Engineer: Which surface does the binder cover on this thioredoxin family protein from the Microgenomates group?

The target sequence is MTKLTIVHIKDCTCCESVIKISKELEKEMDIELKLQNWDESKDLIEKNKIVSSPAIFINDEFVHAGELSKEELKDLIKKHE

The starting minibinder is SAASSIRRKLRLIRKIIRRLRRIISSRDSDATISSLRHTRHIAKFAASRILESSSSASEDDAEWLSAVLSSAAKALSNNGISFREVIDDDDDD

Predicted complex (target, then binder):
Amino acid sequence: MTKLTIVHIKDCTCCESVIKISKELEKEMDIELKLQNWDESKDLIEKNKIVSSPAIFINDEFVHAGELSKEELKDLIKKHE
Amino acid sequence: SAASSIRRKLRLIRKIIRRLRRIISSRDSDATISSLRHTRHIAKFAASRILESSSSASEDDAEWLSAVLSSAAKALSNNGISFREVIDDDDDD
Repeated sequence: MTKLTIVHIKDCTCCESVIKISKELEKEMDIELKLQNWDESKDLIEKNKIVSSPAIFINDEFVHAGELSKEELKDLIKKHE
Repeated sequence: SAASSIRRKLRLIRKIIRRLRRIISSRDSDATISSLRHTRHIAKFAASRILESSSSASEDDAEWLSAVLSSAAKALSNNGISFREVIDDDDDD
């Protein structure tokens, strides 16, 4: 089971898009989805020097920041599983 | 030095934060402004975290601020605003 963590900012349209896609993929793939807001993730944001939202982690590794398509997220999960 | 690089970049980031506030305030509610609002939020966050840890400057902090500046320049450009004009504007302040 692959862990997918989405770090997001309140009222972020790009974040909402990725969260929706992530919930769809949770139904299709063997993944554990975890949603965290920016304020709960200050140390992770600083450690990884993140400059856009949403920030995407797979198995606790920072892999991508910003909006992406369902297929792009699926490919990232497969690459890092 | 990392300290002098960080100070210079923090000055630039403050100019950007101020300009973004004015841009966001001067426009109607617009979905395209969301990216500028979040850019300002992230710039304020990074600057605040580095100022809170001011006991030592690091190359990683300088790199983070450079990435913030690049992201802000892209967001401004996507909205038709020259990054150069923003950072030069403070000469009048």

Analyst: Binder helices 2 and 3 cover a hydrophobic patch formed by target I9, W38, I45 and V51, bordered by charged D11, K42, D43, E46 and K49. All structures and outcomes here are computed, not measured.

Engineer: One variant combines F45Y-type substitutions across both helices: F45->Y, D60->H, V68->A and S71->K. Binder F45 contacts target W38, K42 and I45, D60 grazes K49, and V68 and S71 meet V51. Does it hold on as well?

Analyst: No, it is predicted to hold on less well. No reliable bound arrangement emerges, and no single change can be blamed.

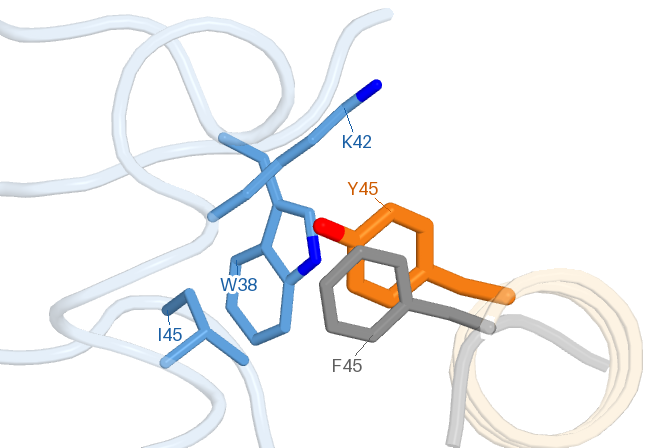
F45->Y beside target W38, K42 and I45, with the old side chain gray, the new orange and target residues blue. Throughout, dashed lines are the polar contacts of just the one model drawn; the discussion ignores those that don't recur across predictions.

Engineer: Binder W64 lies against target I45, E46 and K49 and hydrogen-bonds to the I50 backbone. Which way does W64->R move binding?

Analyst: Downward, in the prediction, and the binder's placement becomes uncertain. Flexible, charged arginine probably cannot replace the broad ring.

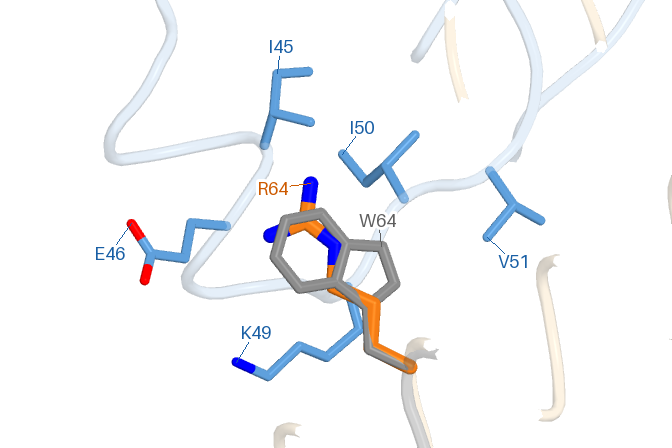
W64->R, overlaid on the earlier design's pose, near target I45, E46, K49, I50 and V51.

Engineer: Binder R49 forms salt bridges with target D43 and E46. Is R49->E a poorer binder?

Analyst: No, it is predicted to be about equivalent, despite putting like charge near E46. Binder H41 gains a hydrogen bond to target D39, while W64 loses I45. The bridges seem dispensable.

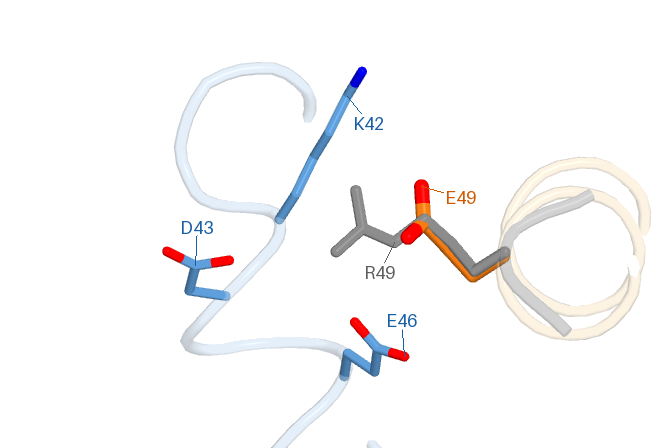
R49->E near target K42, D43 and E46.

Engineer: Binder H38 touches target I9 and C12 and hydrogen-bonds to the D11 backbone. Does H38->T keep its hold?

Analyst: Yes, and its predicted hold is far better, so it becomes the working design. Threonine only brushes target I9, C12 and S53, and binder W64 loses I45. However, binder S34 now hydrogen-bonds to target T13, and H41 reaches I9. The smaller side chain may let the helix settle closer.

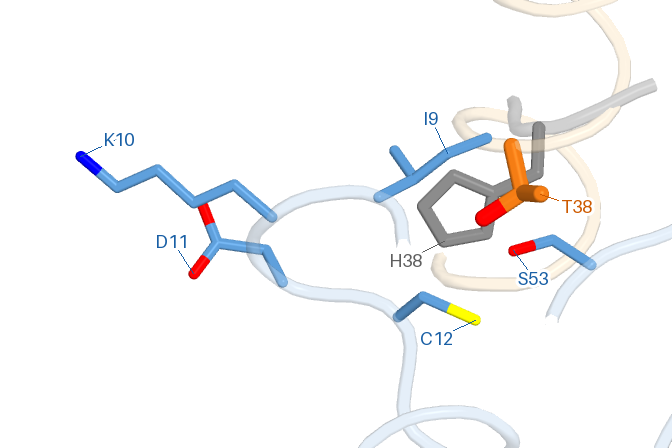
H38->T near target I9, K10, D11, C12 and S53.

Engineer: Binder W64 still meets target E46, K49 and the I50 backbone. Where does W64->H take binding?

Analyst: Predicted binding deteriorates. Histidine retains only K49, and binder R49 loses its D43 bridge. Tryptophan's size and backbone hydrogen bond probably both matter.

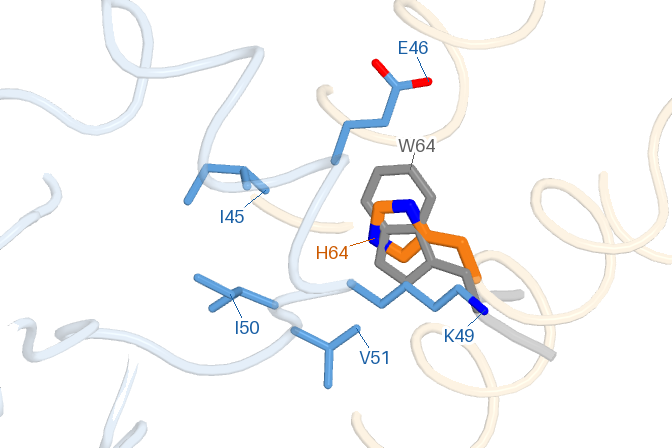
W64->H near target I45, E46, K49, I50 and V51.

Engineer: Is F45->Y alone, where the binder's ring meets target W38, K42 and I45, a poorer binder?

Analyst: Yes, poorer by prediction. Tyrosine keeps those neighbors and binder W64 regains I45, but R49 loses D43 and sits near positive K42. The hydroxyl may fit this largely nonpolar site badly, though the contacts don't settle that.

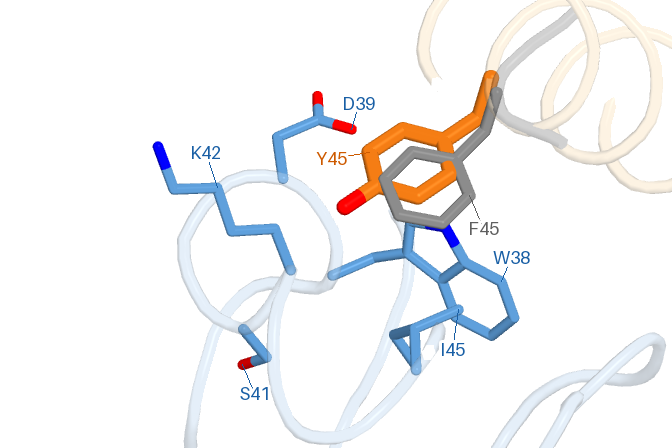
F45->Y among target W38, D39, S41, K42 and I45.

Engineer: Binder R37 just grazes target D11. Does R37->M hold on as well?

Analyst: Yes, about as well in the model. Methionine makes no lasting contact, suggesting arginine's touch contributes little.

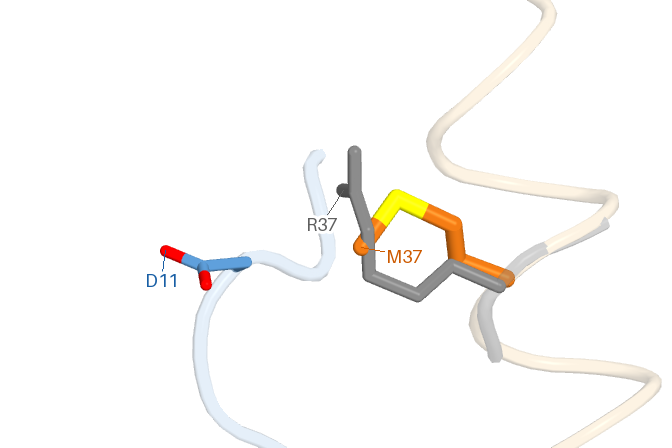
R37->M near target D11.

Engineer: Which direction does binding go with R37->K and F45->Y together, replacing that D11 contact and the ring against W38, K42 and I45?

Analyst: Sharply downward, as predicted. Lysine loses D11, tyrosine keeps its neighbors, and binder R49 again loses D43. The drop exceeds that of tyrosine alone, which the contacts don't explain.

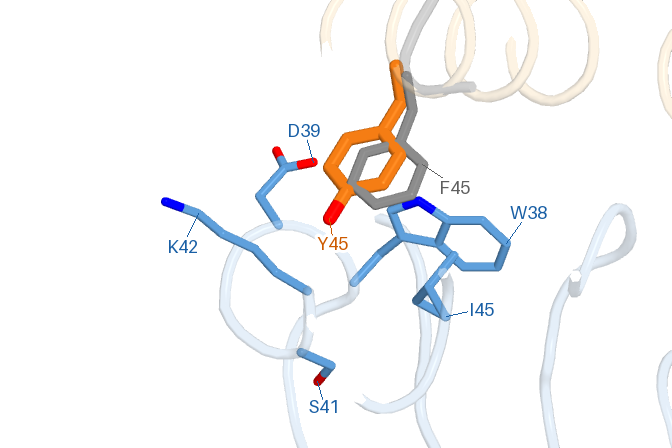
F45->Y in this variant, among target W38, D39, S41, K42 and I45.

Engineer: Binder I42 nestles among target I9, W38, V51 and S52, beside F45. Is I42->M with F45->Y poorer?

Analyst: Yes, it is expected to bind far more poorly, and no dependable complex emerges. Compact, branched isoleucine may suit this hollow better, although methionine never appears alone.

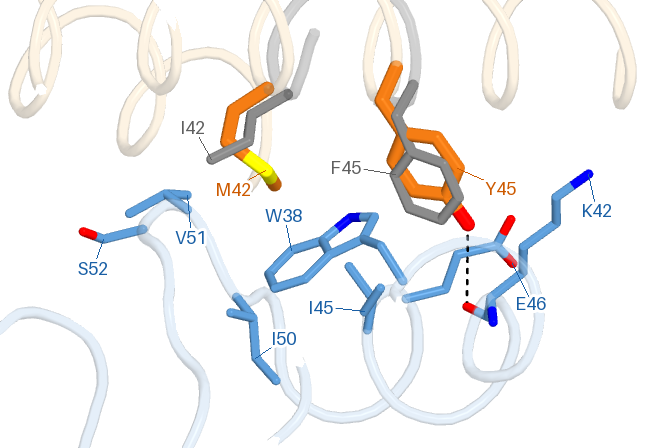
I42->M and F45->Y near target W38, K42, I45, E46, I50, V51 and S52.

Engineer: Take F45->V, R49->S, D60->S and A67->S. The old residues touch, respectively, the target's W38 patch, D43 and E46, K49, and V51. Does the hold survive?

Analyst: No, the predicted hold is far weaker, with no trustworthy placement. Losing the central ring is a plausible cause, but it isn't isolated.

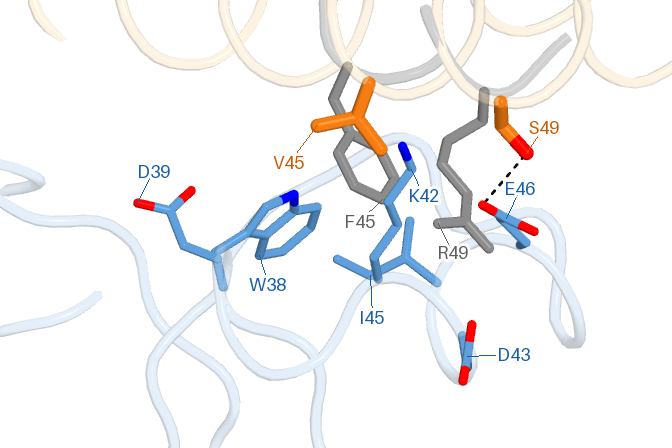
F45->V and R49->S near target W38, D39, K42, D43, I45 and E46.

Engineer: Binder S48 has no regular target contact, and A67 touches V51. How does binding move with S48->D and A67->L?

Analyst: Upward: predicted binding improves, and both changes join the working design. Leucine rests against V51, binder W64 regains I45, and aspartate makes no steady contact. Fuller hydrophobic coverage may help, though the credit belongs to the pair.

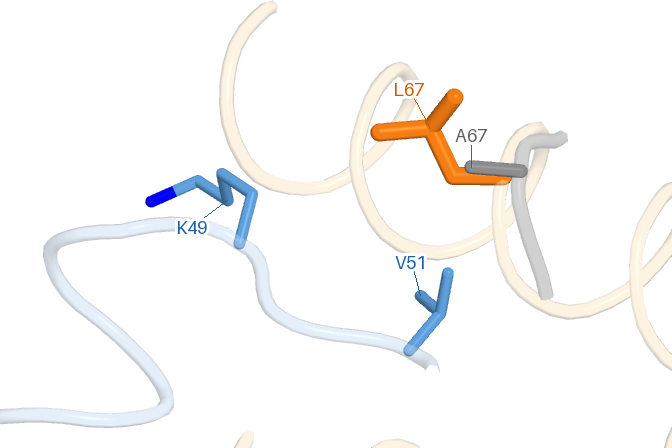
A67->L near target K49 and V51.

Engineer: Neither binder A47 nor A62 holds a target contact. Is A47->V with A62->L poorer?

Analyst: No, it is computed to be about equivalent. Neither larger side chain engages the target, which probably explains why.

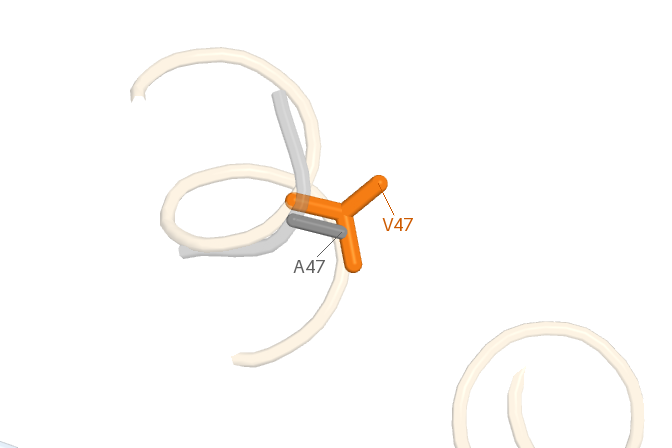
A47->V, with no target residue close enough to draw.

Engineer: Binder D61 now sits near like-charged target E46, and L67 covers V51. Does D61->A with L67->W hold on as well?

Analyst: Yes, the predicted hold is similar. Alanine removes the like-charge pairing, while tryptophan trades V51 for K49. The effects may be small or may cancel.

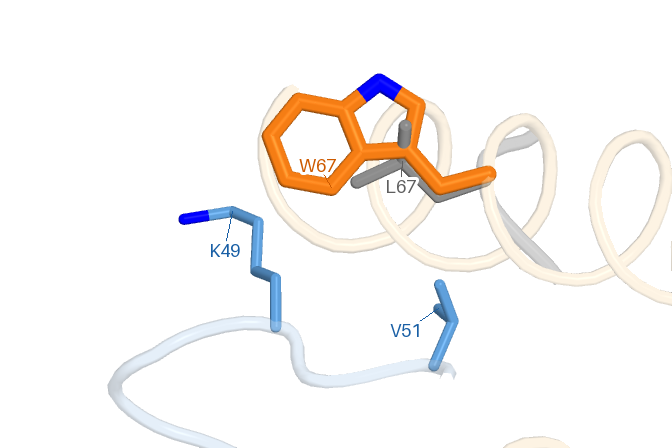
L67->W near target K49 and V51.

Engineer: Binder H41 touches target I9 and hydrogen-bonds to D39. Which way does H41->Y shift binding?

Analyst: There is no clear predicted shift. Tyrosine keeps both interactions and adds target W38, so either polar ring seems to serve.

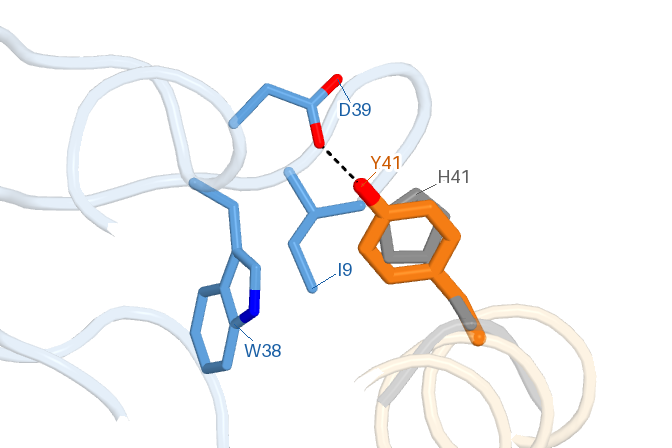
H41->Y near target I9, W38 and D39.

Engineer: Binder A31 lacks a steady contact, while R49 lies along target K42 and bridges D43 and E46. Is A31->F with R49->A poorer?

Analyst: No, about equivalent in the prediction. Phenylalanine finds no partner, alanine skims K42 and E46, and binder L67 picks up K49. Again the bridges look optional.

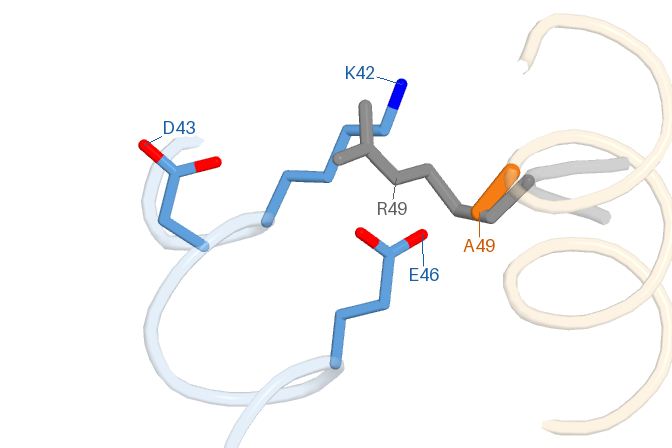
R49->A near target K42, D43 and E46.

Engineer: Consider H41->Y, S53->K, S71->E and E85->A. Binder H41 meets target I9 and D39, S71 touches V51 and hydrogen-bonds to its backbone, and S53 and E85 have no steady partners. Does it hold on as well?

Analyst: Yes, and even better by prediction, making it the working design. Tyrosine adds target W38, lysine bridges to E46, and glutamate keeps V51 while hydrogen-bonding to S52. Binder L67 gains K49, and A85 stays uninvolved. Since tyrosine alone changes little, the new polar contacts may contribute, but neither is isolated.

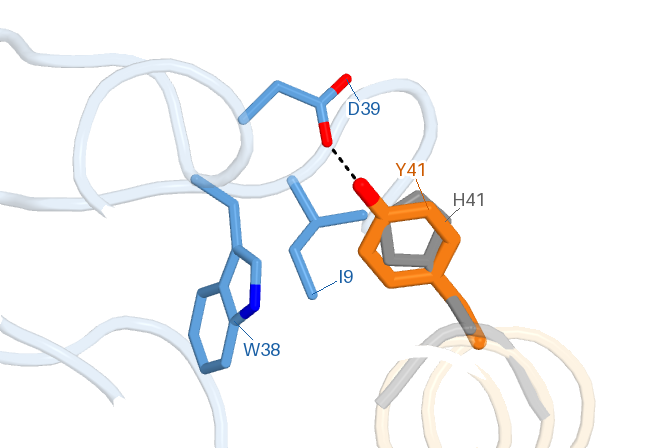
H41->Y in the combined variant, near target I9, W38 and D39.

Engineer: Binder S54 ends helix 2 and S56 lies in the following loop, neither with a steady target contact. Where do S54->G and S56->N take binding?

Analyst: Predicted binding stays about level, probably because both remain outside the interface.

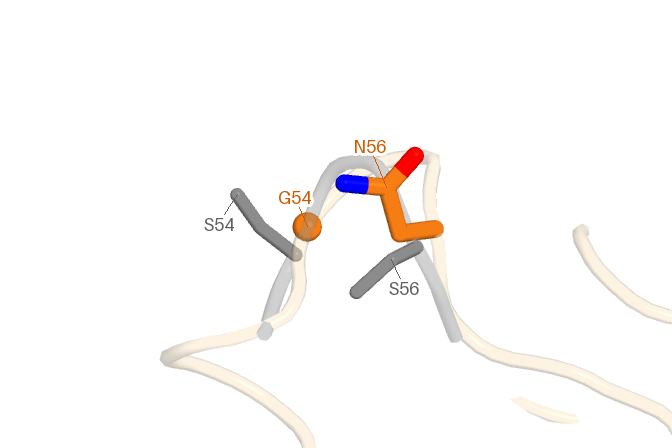
S54->G and S56->N, with no target residue close enough to draw.

Engineer: Which design comes out best overall?

Analyst: The one carrying H38->T, H41->Y, S48->D, S53->K, A67->L, S71->E and E85->A. It has a confidently modelled interface and is predicted to bind far better than the start.

Its sequence is SAASSIRRKLRLIRKIIRRLRRIISSRDSDATISSLRTTRYIAKFAADRILEKSSSASEDDAEWLSLVLSEAAKALSNNGISFRAVIDDDDDD

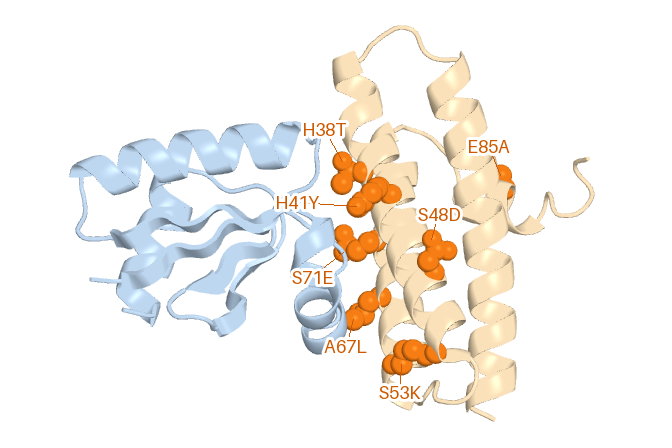
The final complex, with the target pale blue, the binder pale orange and side chains differing from the start as orange spheres.

Engineer: What does this target want from a binder?

Analyst: The predictions favor a hydrophobic center: binder F45 against target W38, K42 and I45, W64 reaching the I50 backbone, and probably branched I42 between I9 and V51. They favor small threonine over histidine at binder 38, with S34 bonding to target T13, and accept histidine or tyrosine at 41.

Binder L67 and V68 cover target V51, while K53 and E71 supply polar contacts at the rim, though support for these comes only from combined changes. Binder positions 37 and 49 tolerate losing their positive charge, and added bulk away from the interface brings no apparent gain. The predictions argue against tyrosine at binder 45, and against arginine or histidine at 64.